User: The target is a bacterial HMA domain-containing protein, with this sequence: MNDLTFAVSGLTCQGCVRSVTKAIQKSDPQAQVEVNLDEMKLKAQTQLSAAELQARIEAAGFSGHEIAV
The starting antibody Fv is: VH: QVHLVQSGSELKKPGASVKVSCKASGYTITKSLIKWVRQAPGQGLEWMGWIFSSTGFTAYAQGFTGRFVFSLDTSVDTAFLEISSLKTEDTGIYYCATVIYDPSGYSPSGDGYFDVWGRGTLVTVSS VL: QSVLTQPPSASGTPGQSVNISCSGSSSNIGSTNVYWYQQLPGTAPKLLIYRNNNRPSGVPDRFSGSKSDTSASLAISGLRSEDEADYYCATYDDDTDEELFGGGTKLTVL

Computed backbone of the complex, before any changes:
Amino acid sequence: MNDLTFAVSGLTCQGCVRSVTKAIQKSDPQAQVEVNLDEMKLKAQTQLSAAELQARIEAAGFSGHEIAV
Amino acid sequence: QVHLVQSGSELKKPGASVKVSCKASGYTITKSLIKWVRQAPGQGLEWMGWIFSSTGFTAYAQGFTGRFVFSLDTSVDTAFLEISSLKTEDTGIYYCATVIYDPSGYSPSGDGYFDVWGRGTLVTVSS
Amino acid sequence: QSVLTQPPSASGTPGQSVNISCSGSSSNIGSTNVYWYQQLPGTAPKLLIYRNNNRPSGVPDRFSGSKSDTSASLAISGLRSEDEADYYCATYDDDTDEELFGGGTKLTVL
Repeated sequence: MNDLTFAVSGLTCQGCVRSVTKAIQKSDPQAQVEVNLDEMKLKAQTQLSAAELQARIEAAGFSGHEIAV
Repeated sequence: QVHLVQSGSELKKPGASVKVSCKASGYTITKSLIKWVRQAPGQGLEWMGWIFSSTGFTAYAQGFTGRFVFSLDTSVDTAFLEISSLKTEDTGIYYCATVIYDPSGYSPSGDGYFDVWGRGTLVTVSS
Repeated sequence: QSVLTQPPSASGTPGQSVNISCSGSSSNIGSTNVYWYQQLPGTAPKLLIYRNNNRPSGVPDRFSGSKSDTSASLAISGLRSEDEADYYCATYDDDTDEELFGGGTKLTVL
């Protein structure tokens, strides 16, 4: 289980949060995802690696990179 | 530097099986995903699917759900594509590719995104 | 059924500009990022454009990408003979969770 924090662009609404969360959960159904829209940050508790989490974010139509918290 | 080194070309008869390897060098495959792409002679690129190393999540495109199996051996940083019951239509070049994310965070763009492709493995199926 | 449509061929003379179109749907280009690949004869594909309009390091700025609605375009200015290659658009389809490639465009530089 990894704790990953990503800076994510393209997150503009609550519907986008649900979309990206569902995309992540397709590859890790146990993933816990929190999004702060004001800061454009995504926090995930997931078995996915940073590269794999980035791939799910990209597949949902957003852009992201891992940041240190 | 990151490379994907693919196994050499294969000549097979219909009904046989083949196992193509894709070895990662310069990074650890256990923190990555692998895509597989087919290109039949004179044709375009076809996404076959992908495999995620951390969760074992595997998805196959339509048309690749039966005789095609992706696997990983993390002890040797190698991904595999196995094709069973080969048909002449399976003739083509098989590529593996991965997305590399540089976690340094010091790129000018701030994203560190790029991908890496193997050189391809030609599989020829003829009677 | 999700299909990315590209013209099968394009041509230009050295120094000209060309555009290669890529047409999709709301579930792919309209919702997700577009990528462009260059495939030189006898070689593996190479990433040319990522996330609609970004160039990886080492890709000249005469290559540019754009998208609008459900279509994307690769623009190549200042054509050179070494640009003669096949060009593919790619995107993810968020309904099928599959990557889609366009059929490819063979660019000839005369």
Where do they meet?

Reply: The antibody covers a target helix running through Glu52, Arg56 and Glu58, flanked by Lys26 and Ser27 on one side and Gly61 to Glu66 on the other. Numbering is sequential along each chain. All structures and binding outcomes here are predictions, with no measurements behind them.

User: Give a verdict on light N33Y: tighter, looser or the same?

Reply: Looser, as predicted against the parent, meaning the best design so far. Light Asn33 hydrogen-bonds to the target's Glu58 and Phe62 backbone and rests against Gly61. With tyrosine, no reliable pose emerges. The ring is probably too large to reproduce those close polar contacts.

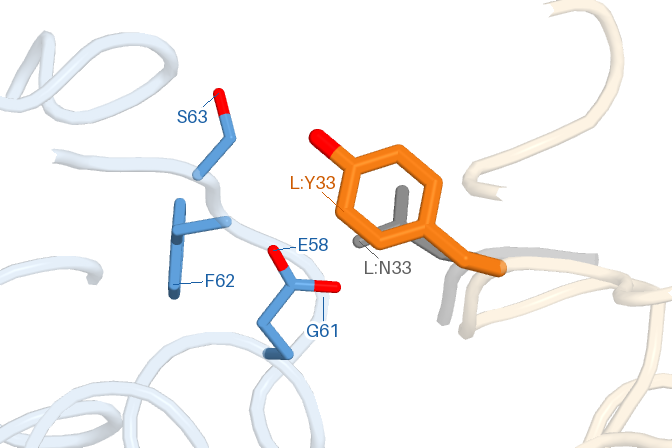
Light N33Y near target Glu58, Gly61, Phe62 and Ser63, with the old side chain gray, the new one orange and target residues blue. Only one of the repeated predictions is pictured each time, with dashes for its possible hydrogen bonds; the text goes by what most predictions agree on, which may be fewer bonds.

User: Is heavy G110Y with light D97A likely to gain or lose affinity?

Reply: Likely to lose it. Heavy Gly110 has no lasting target contact, while light Asp97 forms a salt bridge with the target's Arg56. The mutant's placement is uncertain. Alanine cannot pair with arginine, but replacing a flexible glycine could also disturb heavy CDR3.

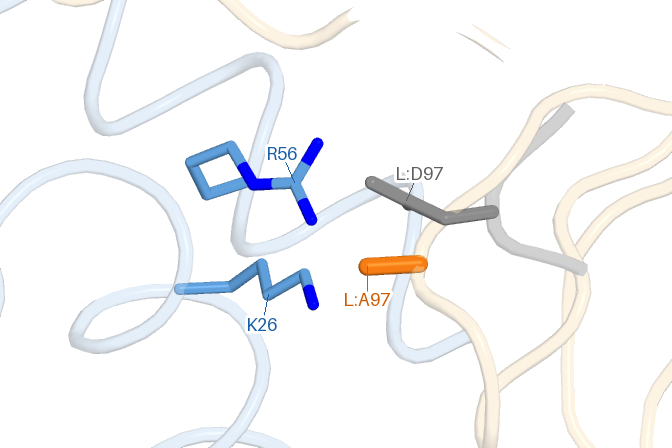
Light D97A beside target Lys26 and Arg56.

User: Would you keep or drop heavy F52L with heavy D111G?

Reply: Drop it; predicted binding suffers. Heavy Phe52 lies against the target's Ser27, Leu48, Glu52 and Arg56, whereas heavy Asp111 only grazes His65. The mutant has no dependable pose. Leucine may cover that broad patch less well than a ring, though the substitutions aren't tested separately.

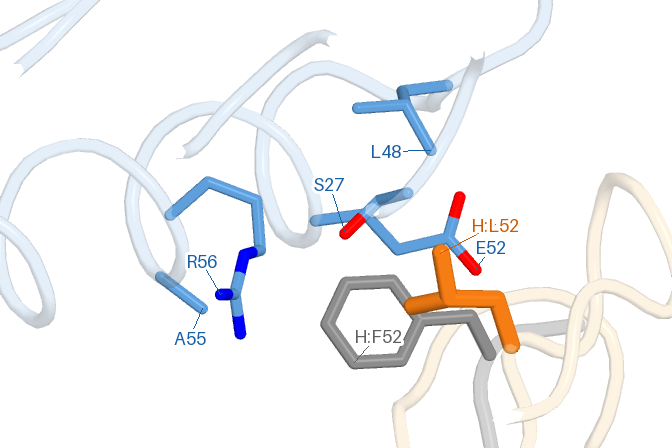
Heavy F52L among target Ser27, Leu48, Glu52, Ala55 and Arg56.

User: What is the verdict on light T32I?

Reply: Much tighter in the prediction, so this mutant becomes the parent. Light Thr32 sits against the target's Gly61, and isoleucine merely brushes Glu58, Ala59 and Gly61, which hardly explains the gain.

Elsewhere, light Asn33 adds a hydrogen bond to Ser63 and light Asp97 a salt bridge to Lys26. Some packing disappears: heavy Thr55 on Leu48, heavy Tyr101 on Gln54 and light Asn33 on Gly61. Isoleucine may settle the antibody into a position that suits its polar contacts better.

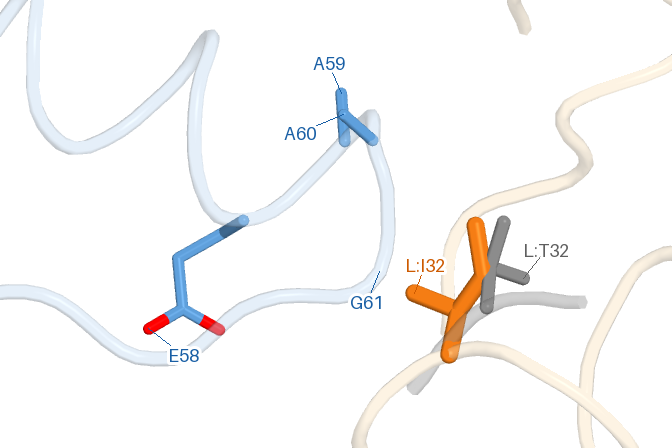
Light T32I beside target Glu58, Ala59, Ala60 and Gly61.

User: Assess heavy F57Q and V99I with light D94W.

Reply: Likely to lose a lot of affinity. Heavy Phe57 packs against the target's Lys26 and Ser27; glutamine keeps the Ser27 contact and hydrogen-bonds to the Lys26 backbone. Before and after, heavy position 99 only skims Ala51, and light position 94 Ala59. Heavy Ser54 loses its packing on Leu48, and heavy Thr55 on Asp28. Perhaps the ring supports heavy CDR2 better than a flexible amide, but the other substitutions could contribute.

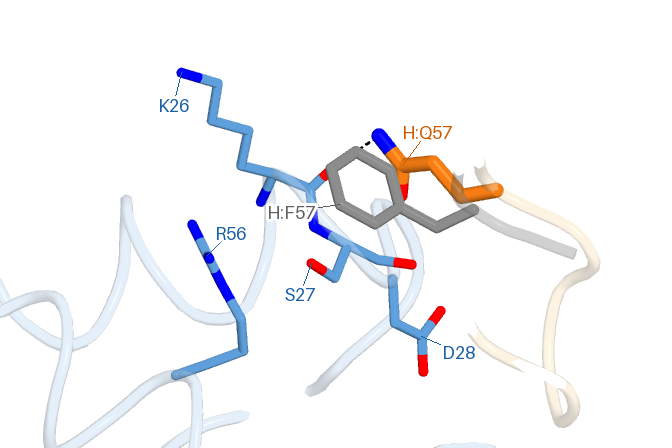
Heavy F57Q near target Lys26, Ser27, Asp28 and Arg56.

User: Keep or drop heavy S54T with heavy Y101K?

Reply: Drop it; modelled binding suffers badly. Heavy Ser54 touches the target's Leu48 and hydrogen-bonds to Glu52 through backbone and side chain. Heavy Tyr101 lies on Ala50, Ala51 and Glu66, bonding to the Glu66 backbone. The mutant finds no convincing pose. Threonine's extra methyl may crowd the turn, or lysine may poorly replace the flat ring.

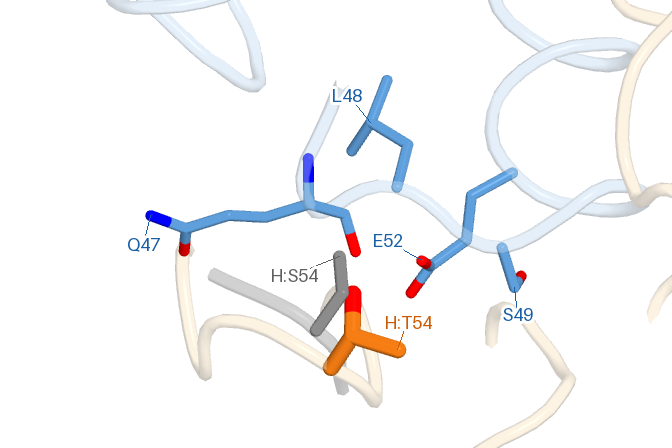
Heavy S54T, overlaid on the parent's pose, near target Gln47, Leu48, Ser49 and Glu52.

User: Tighter or looser with heavy Y113R and light D97L?

Reply: Far looser, by prediction. Heavy Tyr113 rests on the target's Gln54 and His65, and light Asp97 pairs with Lys26 and Arg56. No trustworthy pose remains. Arginine replaces an aromatic surface with a flexible charged chain, and leucine offers the basic patch no countercharge; either could be costly.

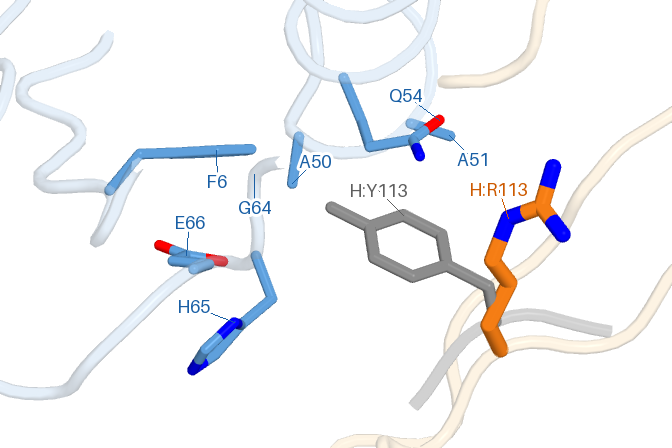
Heavy Y113R, overlaid on the parent's pose, with target residues including Ala50, Gln54 and His65.

User: Should heavy L33N and S54H with light R51N gain or lose affinity?

Reply: A large loss is expected. Heavy Leu33 and Ser54 both meet the target's Glu52. Light Arg51 forms a salt bridge with Glu58, touches Ser63 and hydrogen-bonds to the Gly64 backbone. The mutant cannot be placed with confidence. Asparagine lacks arginine's reach and charge, and the heavy substitutions may disrupt the fit around Glu52.

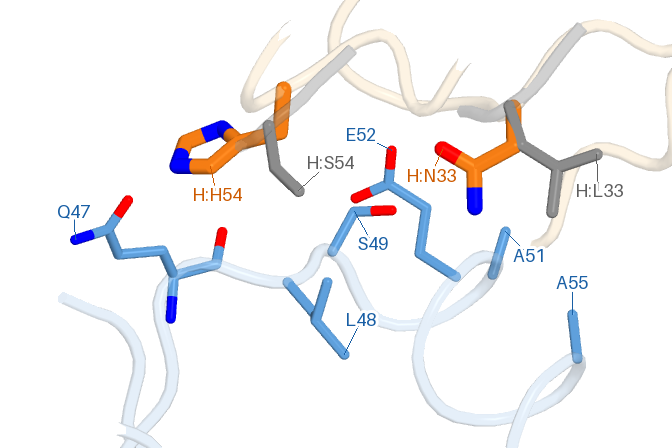
Heavy S54H and L33N, overlaid on the parent's pose, near target Leu48, Ala51, Glu52 and Ala55.

User: Would you keep light D97S?

Reply: Drop it; predicted binding falls sharply. Light Asp97 bridges the target's Lys26 and Arg56, and with serine the pose becomes unreliable. This substitution stands alone, so the position itself matters. Serine is polar but neutral, which suggests that the patch needs a negative charge, consistent with the alanine and leucine mutants.

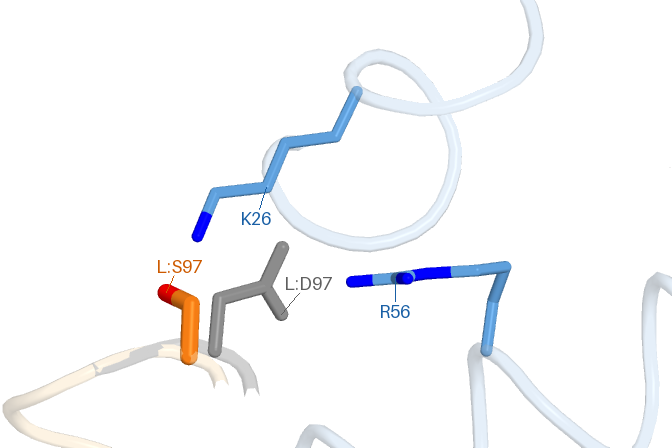
Light D97S, overlaid on the parent's pose, facing target Lys26 and Arg56.

User: Give a verdict on heavy S54D and T55P with light I32S.

Reply: Predicted to be much looser. Heavy Ser54 bonds to the target's Glu52, while heavy Thr55 bonds to the Ser27 backbone and touches Asp28 and Gln47. Light Ile32 lightly contacts Glu58, Ala59 and Gly61. The mutant has no settled pose. Aspartate could repel Glu52, proline cannot donate a hydrogen bond, and serine removes the beneficial isoleucine; their shares are unknown.

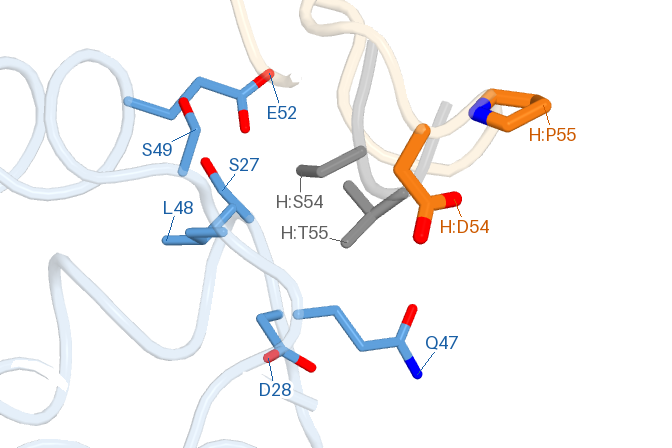
Heavy S54D and T55P, overlaid on the parent's pose, near target Ser27, Asp28, Gln47 and Glu52.

User: How does affinity fare with heavy T55A and D111E?

Reply: It is likely to fall steeply, and the pose becomes uncertain. Alanine lacks heavy Thr55's hydroxyl and offers less surface to the target's Ser27, Asp28 and Gln47. Glutamate keeps the charge of heavy Asp111, which scarcely reaches His65. That makes T55A the likelier cause, though it isn't isolated.

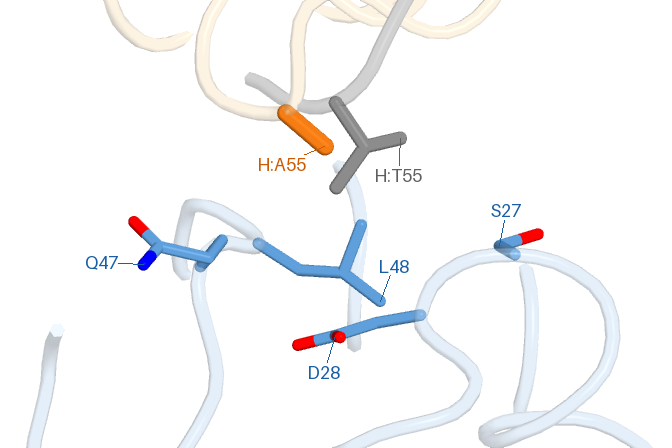
Heavy T55A among target Ser27, Asp28, Gln47 and Leu48.

User: Keep or drop heavy S54K, F57S and Y113L together?

Reply: Drop them; computed binding is far weaker, and the antibody docks differently. Heavy position 54 leaves the target's Glu52 and grazes Gly61, Phe62 and Ser63. Position 57 trades Lys26 and Ser27 for a hydrogen bond to Ser9, and position 113 trades Gln54 and His65 for faint contact with Glu66 and Val69. Losing the rings and the small serine together probably undermines the original fit.

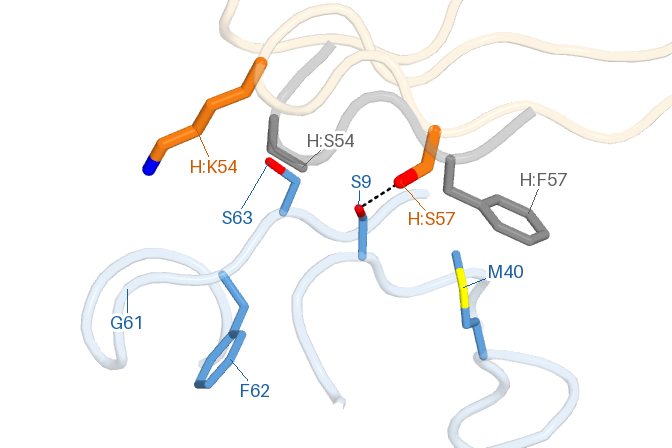
Heavy S54K and F57S, with the parent overlaid on the mutant's pose, near target Ser9, Met40, Gly61, Phe62 and Ser63.

User: Tighter or looser with heavy K31G, F57Y and V99I?

Reply: Tighter in the prediction, making this the parent. Heavy Gly31 retains the hydrogen bond to the target's Ser49, which uses the binder's backbone and needs no lysine. Heavy Tyr57 preserves ring packing on Lys26 and Ser27, and heavy Ile99 still just brushes Ala51. Light Arg51 gains packing on Glu58, while heavy Ser53 loses its side-chain bond to Glu52. These modest shifts don't reveal which substitution helps.

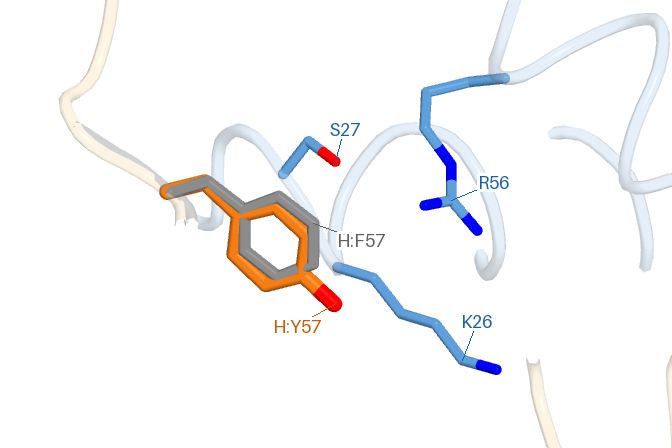
Heavy F57Y beside target Lys26, Ser27 and Arg56.

User: Assess heavy G105P with light Y92H.

Reply: Likely to gain affinity, so both substitutions carry forward. Heavy position 105 makes no persistent target contact as either residue, and light His92 rests on the target's Ala59 as tyrosine does. Heavy Tyr113 picks up Ala50, while heavy Tyr101 loses Ala51. Proline might stiffen heavy CDR3 in a useful shape, but neither substitution can be credited alone.

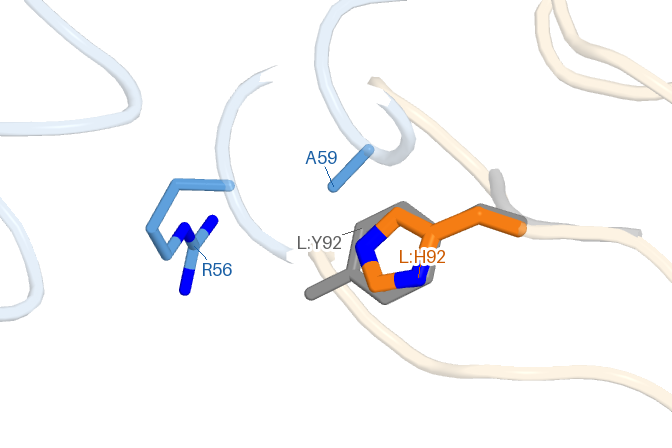
Light Y92H near target Arg56 and Ala59.

User: Would you keep heavy Y57R and Y101F with light Y35Q?

Reply: Drop it; predicted binding suffers greatly. Heavy Tyr57 covers the target's Lys26 and Ser27, heavy Tyr101 now only skims Glu66, and light Tyr35 hydrogen-bonds to Glu58. No credible pose results. Arginine brings positive charge near Lys26, and glutamine may be too short to reach Glu58; both look more suspect than Y101F.

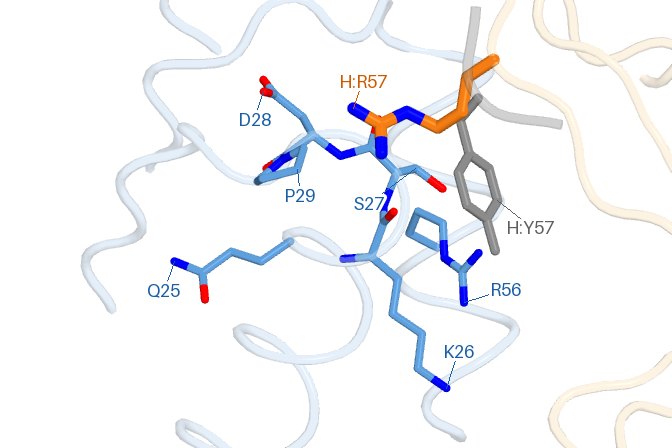
Heavy Y57R, overlaid on the parent's pose, with target residues including Lys26, Ser27, Asp28 and Arg56.

User: What is the verdict on heavy F52A with S53Y?

Reply: Much looser, as modelled. Heavy Phe52 packs against the target's Ser27, Glu52 and Arg56, and heavy Ser53 bonds to Glu52 through its backbone. The mutant's position is unresolved. Alanine probably leaves a gap, while tyrosine may crowd the turn.

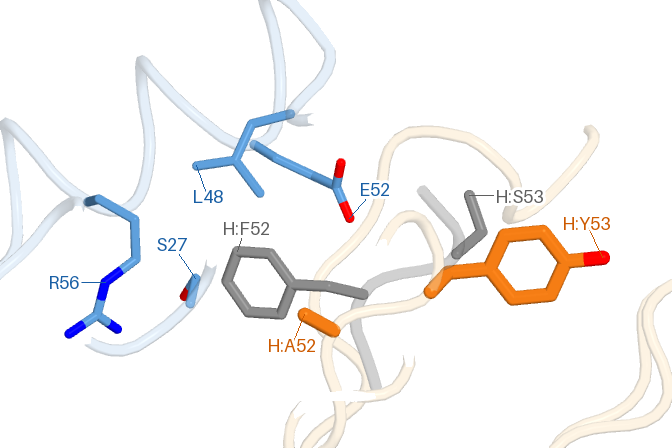
Heavy F52A and S53Y near target Ser27, Leu48, Glu52 and Arg56.

User: Which design comes out best overall?

Reply: The one carrying light T32I and Y92H with heavy K31G, F57Y, V99I and G105P. It has a confidently modelled interface and is predicted to bind far better than the start.
Its sequence is: VH: QVHLVQSGSELKKPGASVKVSCKASGYTITGSLIKWVRQAPGQGLEWMGWIFSSTGYTAYAQGFTGRFVFSLDTSVDTAFLEISSLKTEDTGIYYCATIIYDPSPYSPSGDGYFDVWGRGTLVTVSS VL: QSVLTQPPSASGTPGQSVNISCSGSSSNIGSINVYWYQQLPGTAPKLLIYRNNNRPSGVPDRFSGSKSDTSASLAISGLRSEDEADYYCATHDDDTDEELFGGGTKLTVL

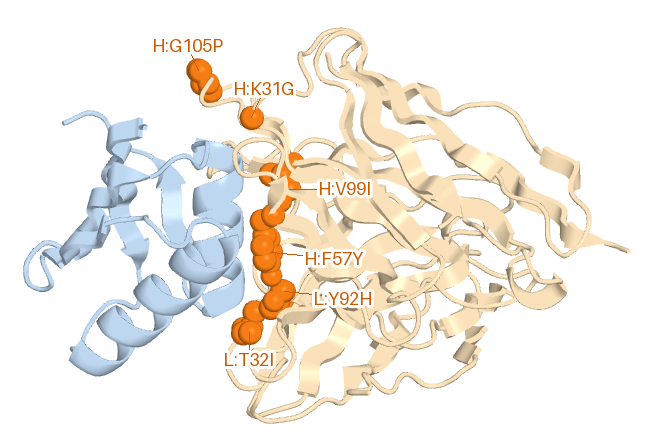
The final complex, with the target pale blue, the binder pale orange and side chains that differ from the start as orange spheres.

User: What does this target want from a binder?

Reply: The predictions favor matched charges. Light Asp97 answers the target's Lys26 and Arg56, while light Arg51 pairs with Glu58, supported by hydrogen bonds from light Asn33 and Tyr35. Nearby, they prefer isoleucine to threonine at light 32.

They also favor small polar residues in heavy CDR2, with Ser53 and Ser54 holding the target's Glu52 and Thr55 reaching the Ser27 backbone. Aromatic rings supply the packing: heavy Trp50 and Phe52 on Arg56, Tyr57 on Lys26 and Ser27, and Tyr113 on Phe6, Ala50, Ala51, Gln54 and His65.

Avoid neutralizing light 97 or putting a bulky ring at light 33, each unfavorable on its own. On the less certain evidence of combined substitutions, also avoid enlarging heavy 54, losing the threonine at heavy 55, or removing the rings at heavy 52, 57 and 113.